# Recognizing the helical surface of an archaeal NFYB/HAP3 subunit

A protein surface that mixes hydrocarbon with charge poses a chemical problem: a partner must displace water from the nonpolar patches without leaving polar groups stranded. The target here, an archaeal transcription factor subunit of the NFYB/HAP3 family, presents such a surface across its helices and adjoining loops.

Target sequence: MAQERFLSLNAMEKIMKQVGALRVAENAKEALAEVLEERAKEISLEAKKYAEHAGRRTVTADDIKLAVKQ

Starting minibinder, 88 residues: SLLIRIELLAVKVAIKEDIPGDKEIERLAEEALRYFEEGNLEESAKTLDKLLDALTRKNEEVNSPRVSFIMALTAAATRDVQEAIENS

Folding the sequences together gives this model.
């Protein structure tokens, strides 16, 4: 409901501890979530361009796979 | 390589939170991470392609911004794994 973030800070802490961190600062959790969300945003925009060039409004798996190969 | 592991963990966690109970999608995410941790980058990438296909079909059904995000994050991880293959 109060969710603007796709990746929760609790999930970021869990991930960082799984890769070896003992304690995780709040700003580190925020930074990790931002990096991951920005990467996802970049791919999404590229895939949407491929769909638009094909005259479609729906992004397909092929559009995403084309974005992956960029 | 630490970034790729983090991306794959993030995909797995997001699937558990946002698409609970979809055994095929959960299995594919686990398998992709396992292949990556074993150093089998090519099989990890192939598994991620299957995961993208499954997520796309799921999103055609549910049309969810959260599933769309998982698709995008999975694609980012796939790009990074394929770059690692090219650079090896």
């Amino acid at each position: 409901m109060a969710q603007e973030r796709f990746l929760s800070l609790n999930a970021m802490e869990k991930i960082m501890k799984q890769v070896g961190a003992l304690r995780v600062a709040e700003n580190a959790k925020e930074a990790l979530a931002e990096v991951l969300e920005e990467r996802a945003k970049e791919i999404s925009l590229e895939a949407k361009k491929y769909a638009e060039h094909a005259g479609r409004r729906t992004v397909t798996a092929d559009d995403i796979k084309l974005a992956v190969k960029q | 390589s630490l970034l790729i592991r983090i991306e794959l963990l993030a995909v797995k966690v997001a699937i558990k939170e946002d698409i609970p109970g979809d055994k095929e999608i959960e299995r594919l995410a686990e398998e992709a991470l396992r292949y990556f941790e074993e150093g089998n980058l090519e099989e990890s990438a192939k598994t991620l392609d299957k995961l993208l296909d499954a997520l796309t079909r799921k999103n055609e059904e549910v049309n969810s911004p959260r599933v769309s995000f998982i698709m995008a994050l999975t694609a980012a991880a796939t790009r990074d794994v394929q770059e690692a293959i090219e650079n090896s």

The binder meets the target with its helices 1, 3 and 4. Each candidate carries one or two swaps relative to the parent, the best design so far. All structures and all changes in binding come from computation, and none from measurement.

## The flanks of helices 4 and 3

The first candidate swaps Arg66 to Ala and Met71 to Gly on helix 4. With the parent as the baseline, the pair keeps predicted affinity about level. Arg66 lies against target Phe6 and hydrogen-bonds to its backbone, whereas alanine only grazes it. Glycine gives up the packing of Met71 against target Ile64. These contacts appear dispensable together, but with nothing gained, the parent stays.

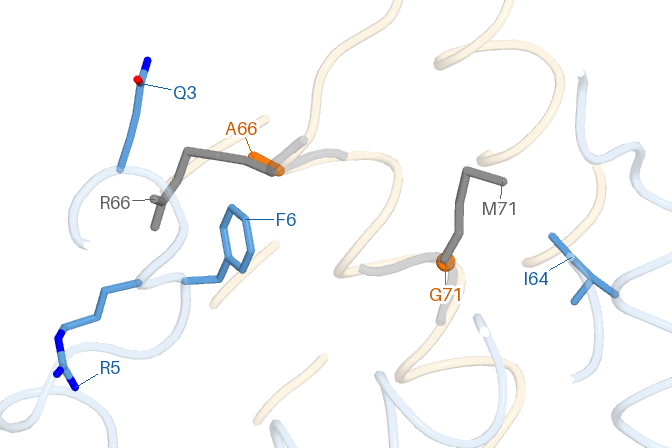
Arg66 to Ala and Met71 to Gly, with old side chains gray, new ones orange, and target Gln3, Arg5, Phe6 and Ile64 blue. In every panel, a dashed line is a polar contact in that particular model; the text goes by what most predictions agree on, which may be fewer bonds.

What Ala14 to Leu together with Asp53 to Tyr does to predicted binding is reduce it. On helix 1, leucine reaches target Leu7 better than alanine does, but binder Leu2 and Ile6 lose nonpolar contacts. On helix 3, tyrosine forfeits the salt bridge from Asp53 to target Lys65. Either disturbance could account for the decline.

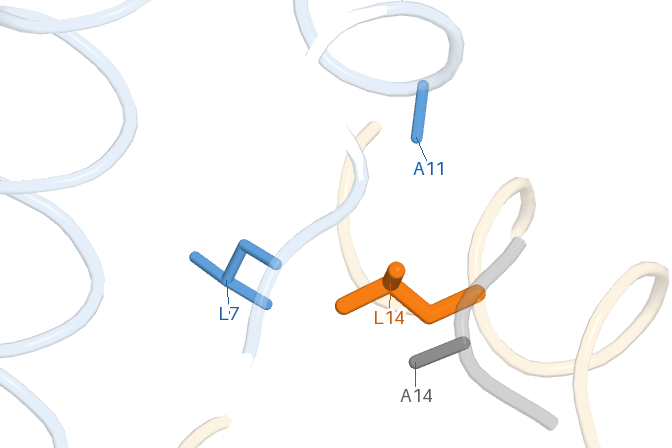
Ala14 to Leu beside target Leu7 and Ala11.

## The face of helix 1

From what the model says, Ala10 to Glu likely diminishes binding severely. Alanine sits in light contact with target Leu7, Ile15 and Leu36, and the glutamate candidate cannot be placed reliably on the target at all. A plausible cause is the cost of forcing a larger, charged group among hydrocarbons that cannot replace its water.

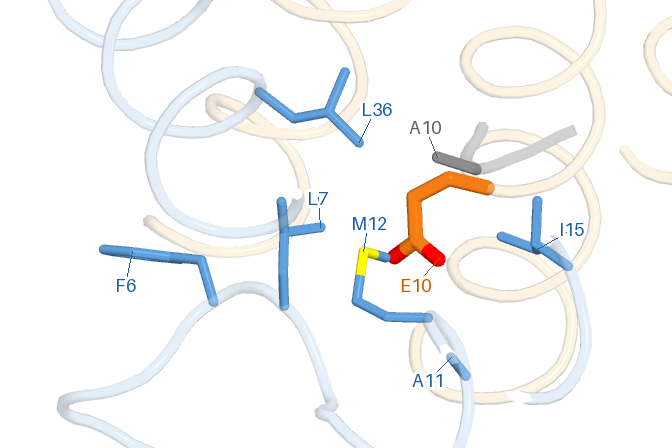
Ala10 to Glu among target residues including Leu7, Ile15 and Leu36.

Against the same baseline, Val13 to Glu raises predicted affinity. Valine only skims target Ala11 and Ile15. The longer glutamate rests against both, and against target Lys14, with which it also forms a salt bridge. Better reach and a polar tip may suit this partly charged spot, although the contacts do not establish which feature matters. This candidate becomes the parent.

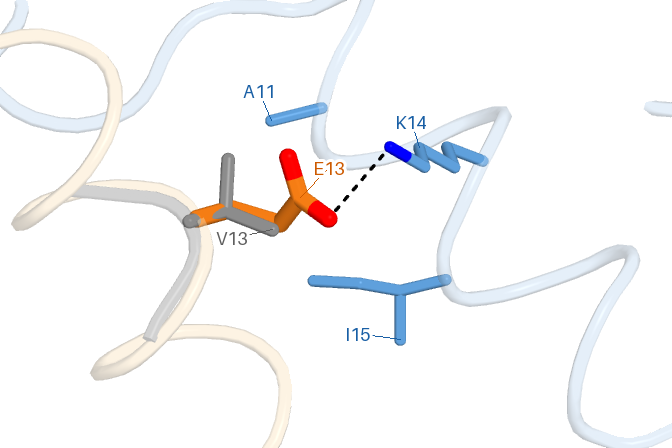
Val13 to Glu facing target Ala11, Lys14 and Ile15.

## Around the target's basic side chains and loops

The predicted effect of Asp53 to Arg, on helix 3, is to reduce binding. A salt bridge to target Lys65 gives way to two positive charges in close proximity, and binder Arg66 also loses a salt bridge to target Glu4. Taken with the earlier tyrosine candidate, this suggests that position 53 benefits from being acidic.

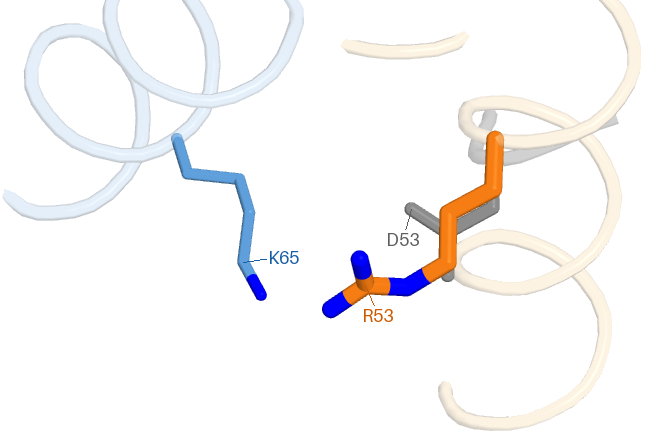
Asp53 to Arg opposite target Lys65.

According to the model, Ala76 to Met on helix 4 likely diminishes binding. Methionine keeps alanine's contact with target Arg39 and adds target Ile43, but binder Leu3, Ile6 and Thr56 each lose packing. The extra bulk may shift the binder, buying a local contact at the expense of helices 1 and 3.

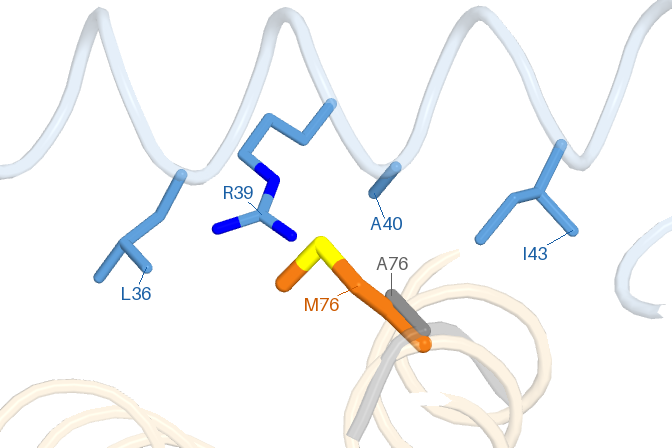
Ala76 to Met near target Leu36, Arg39, Ala40 and Ile43.

Compared with the parent, Glu17 to Arg on helix 1 keeps computed affinity near baseline. Glutamate hydrogen-bonds to Ser8 in the target's N-terminal loop. Arginine bonds instead to the backbone of target Arg5 and Phe6, while binder Arg66 loses its own bond there. The exchange appears roughly even, and Glu17 stays.

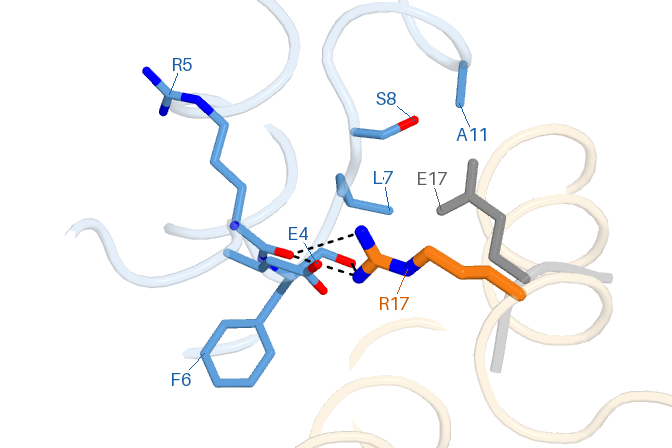
Glu17 to Arg alongside target Arg5, Phe6, Ser8 and their neighbors.

## The nonpolar surface under helices 3 and 4

What the helix 3 pair Leu52 to Ile and Thr56 to Asp does to modelled binding is improve it. Where leucine meets target Ile64, isoleucine also engages target Ala61 and Lys65. Aspartate retains threonine's contact with that same Ala61. Elsewhere, binder Asp49 gains a salt bridge to target Lys65, and binder Ala72 reaches target Ile43. Helix 3 seems better seated, though neither swap can be credited alone. Both pass into the new parent.

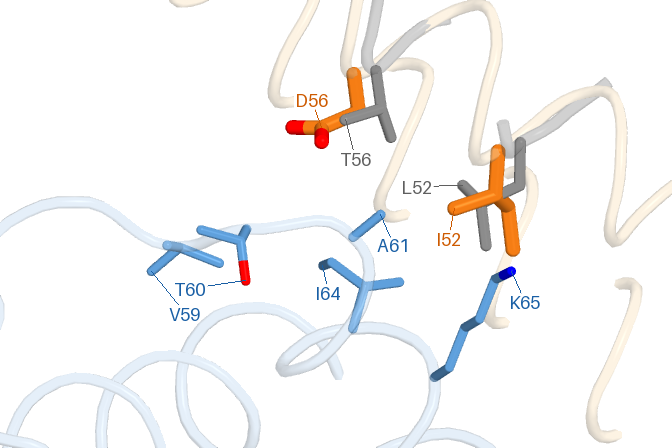
Leu52 to Ile and Thr56 to Asp near target Thr60, Ala61, Ile64 and Lys65.

In the model, Phe69 to His with Ala72 to Thr likely weakens binding. Phe69 on helix 4 spans target Phe6, Leu7, Glu37 and Ala40, and histidine loses the last of these. Threonine adds target Ser44 to alanine's contacts, while binder Ile52 parts from target Ile64. Both swaps bring polarity to a largely nonpolar surface, which may explain the loss.

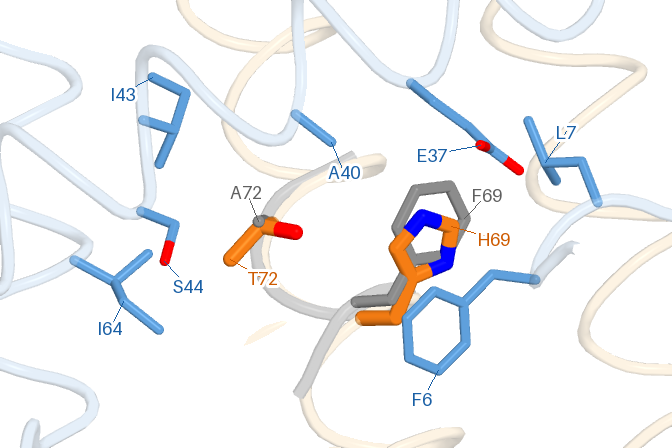
Phe69 to His and Ala72 to Thr with target Phe6, Leu7, Glu37, Ala40, Ile43 and Ser44.

With the parent as the baseline, Arg79 to Lys on helix 4 leaves predicted affinity about the same. Arginine's salt bridge to target Glu46 and hydrogen bond to the backbone of target Ala67 are traded for packing against target Val68. Competition from water may limit the value of those polar bonds. Arg79 is retained.

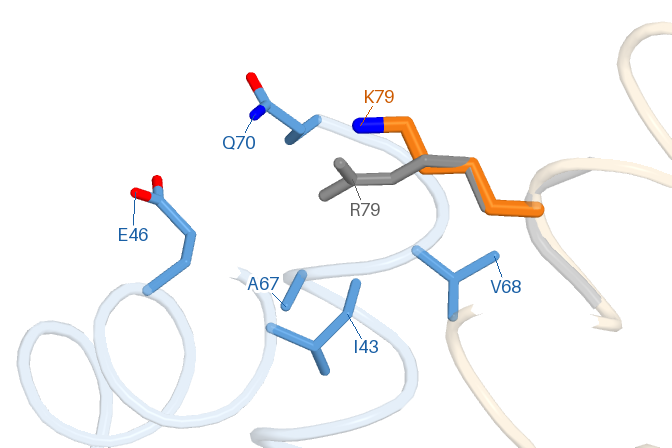
Arg79 to Lys near target Glu46, Ala67 and Val68.

What Glu7 to Arg combined with Ala72 to Asp does to expected binding is reduce it greatly. In the parent, Glu7 on helix 1 pairs with target Arg39, and Ala72 nestles against target Ala40 and Ile43. The candidate yields no trustworthy bound arrangement. Charge repulsion at the first site and a buried carboxylate at the second are both reasonable suspects.

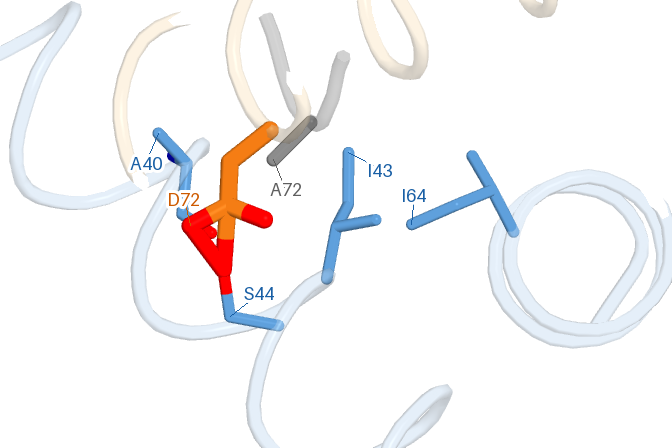
Ala72 to Asp among target Ala40, Ile43, Ser44 and Ile64.

From what the model says, Ala75 to Met on helix 4 likely diminishes binding by a wide margin. Alanine contacts target Ile43, and methionine extends to target Ile64 and Val68 as well. However, binder Asp49 and Ile52 lose interactions with target Lys65, and binder Ala72 leaves target Ile43. The chemistry matches, but the side chain may act as a wedge.

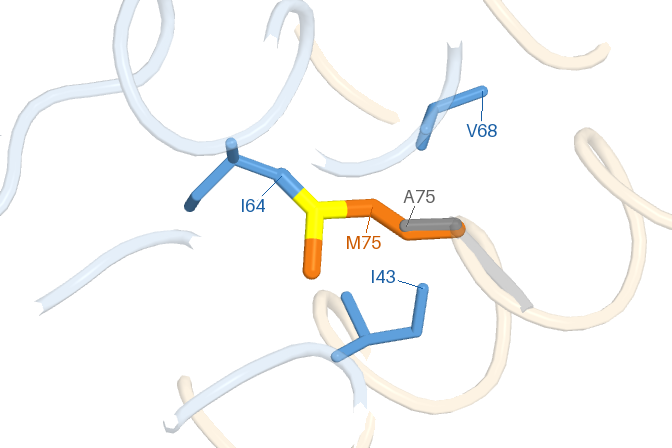
Ala75 to Met facing target Ile43, Ile64 and Val68.

Relative to the parent, Leu73 to Gln with Ala76 to Gly sharply lowers predicted affinity. Leucine covers target Leu7 and Leu36, and alanine leans on target Arg39, whereas their replacements make only glancing contacts. Lost nonpolar burial is a likely cause, and glycine may also loosen helix 4, but the two effects cannot be separated.

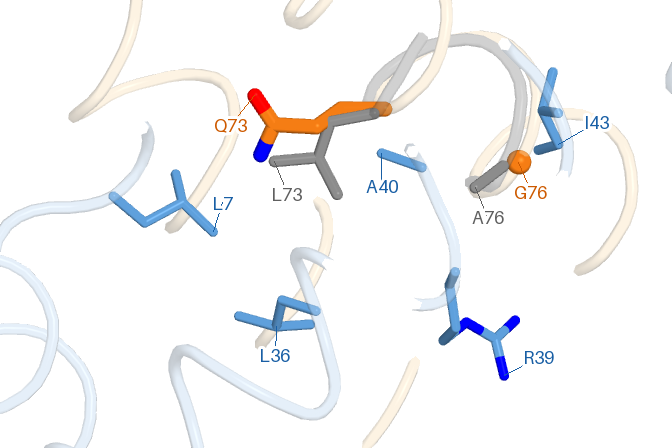
Leu73 to Gln and Ala76 to Gly beside target Leu7, Leu36, Arg39, Ala40 and Ile43.

The computed effect of Ala75 to Gly is to improve binding. Glycine gives up alanine's packing against target Ile43, and binder Asp49 and Arg79 lose salt bridges to target Lys65 and Glu46, respectively. In return, binder Asp56 meets target Thr60 and binder Leu73 meets target Ala40. Read alongside the methionine result, this suggests that less bulk at position 75 lets the surrounding surfaces settle together. Gly75 joins the parent.

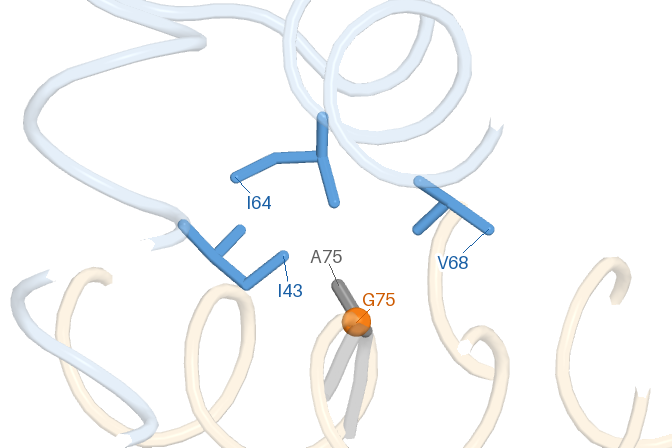
Ala75 to Gly opposite target Ile43, Ile64 and Val68.

## Charged side chains and their surroundings

By the model's account, Glu13 to Ala likely has little effect on binding. Alanine loses the salt bridge to target Lys14 and the nearby packing, keeping just a faint touch on target Ala11. The earlier gain over valine therefore cannot simply be assigned to that salt bridge. Removing valine, a poorer helix former than either replacement, may matter, but the contacts do not settle it. Glu13 stays.

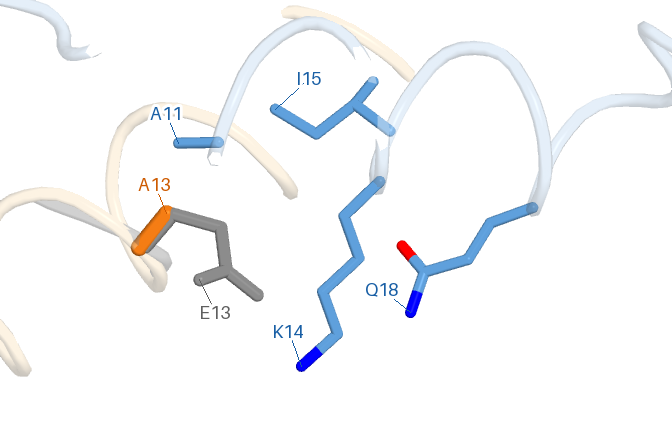
Glu13 to Ala near target Ala11, Lys14, Ile15 and Gln18.

Set against the parent, Leu3 to Glu with Glu17 to Gln holds predicted affinity near baseline. On helix 1, leucine's packing against target Arg39 and the hydrogen bond from Glu17 to target Ser8 both fade to marginal contacts. The new Glu3 forms no salt bridge with that arginine. Both positions seem tolerant, and neither swap is kept.

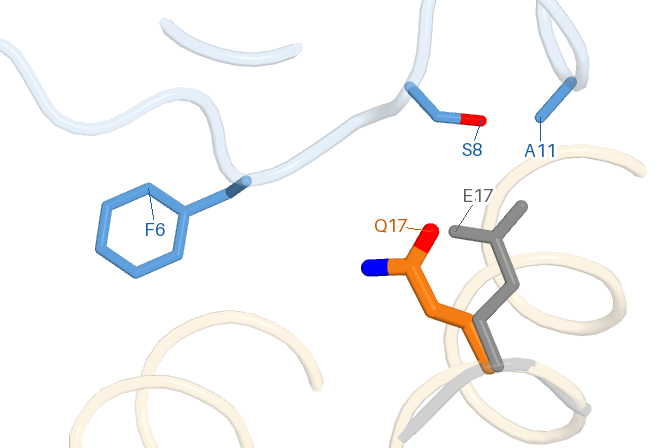
Glu17 to Gln beside target Phe6, Ser8 and Ala11.

What Glu13 to Arg with Ala72 to Tyr does to predicted binding is essentially nothing. Arginine preserves glutamate's packing but puts a positive charge near target Lys14. Tyrosine keeps alanine's contacts with target Ala40 and Ile43 and adds target Ser44 and Ile64. The swaps may offset each other or may both be neutral, but position 72 apparently has room for a ring. The parent is unchanged.

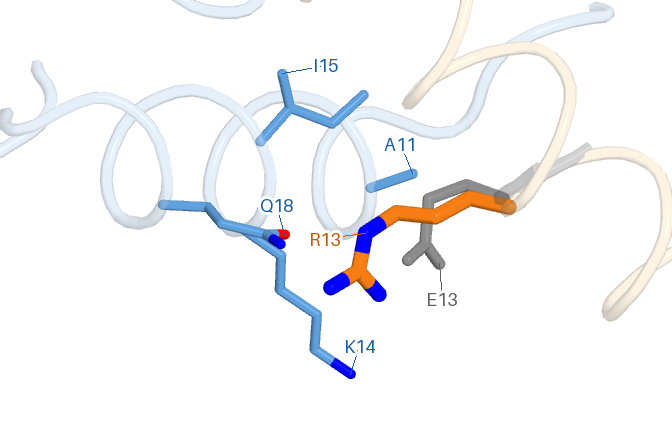
Glu13 to Arg facing target Ala11, Lys14, Ile15 and Gln18.

The model indicates that Arg57 to Lys on helix 3 likely has no appreciable effect on binding. Neither side chain makes a lasting contact with the target, and the charge is conserved, which probably explains the indifference. Arg57 remains.

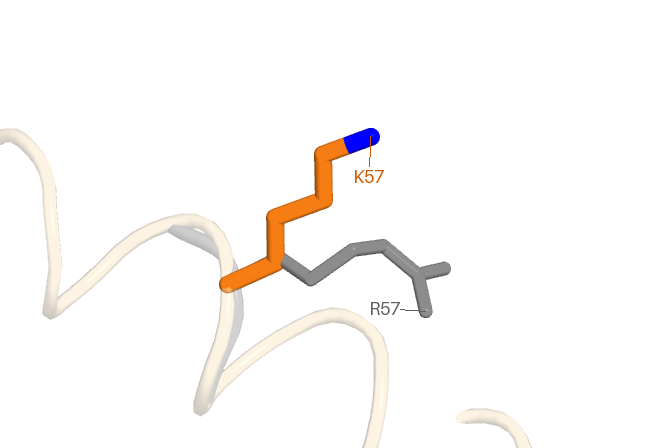
Arg57 to Lys, with no target residue near enough to draw.

## The assembled interface

The best design carries Val13 to Glu, Leu52 to Ile, Thr56 to Asp and Ala75 to Gly. It is predicted to bind far better than the starting design, and its interface is modelled with confidence.

Final sequence: SLLIRIELLAVKEAIKEDIPGDKEIERLAEEALRYFEEGNLEESAKTLDKLIDALDRKNEEVNSPRVSFIMALTGAATRDVQEAIENS

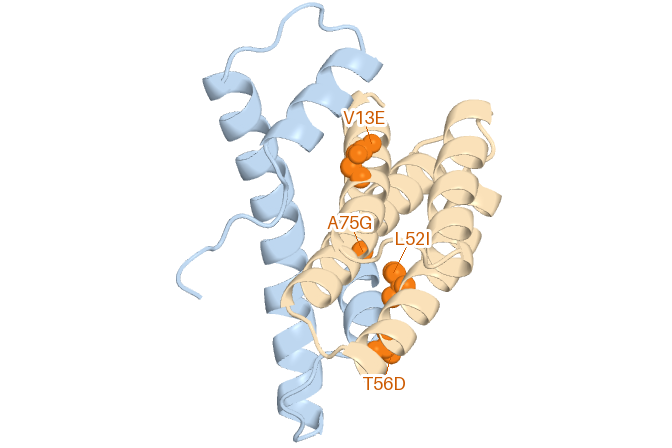
The final complex, with the target pale blue, the binder pale orange and side chains that differ from the start as orange spheres.

The predictions favor a nonpolar center with carefully graded side chain sizes. On binder helix 4, Phe69 and Leu73 cover the patch around target Phe6, Leu7, Leu36 and Ala40, while positions 75 and 76 do best with glycine and alanine, respectively. On helix 1, Leu2, Ile6 and Leu9 cover target Ile15, Val19 and their neighbors, though no swap tests them directly.

Around this center, the favored designs place binder Asp53 opposite target Lys65, with the Ile52 and Asp56 pair at target Ala61. They also retain binder Glu7 and Asp80 opposite target Arg39, although the separate worth of these two acids is untested. Binder positions 13, 17, 57 and 79 allow more freedom, with glutamate preferred to valine at 13.

The predictions disfavor glutamate at binder position 10, charge reversal at 53 and methionine at 75 or 76, as well as the paired swaps that put histidine at 69, threonine or aspartate at 72, or glutamine at 73. On this target, an added contact appears useful only if the rest of the interface can still close around it.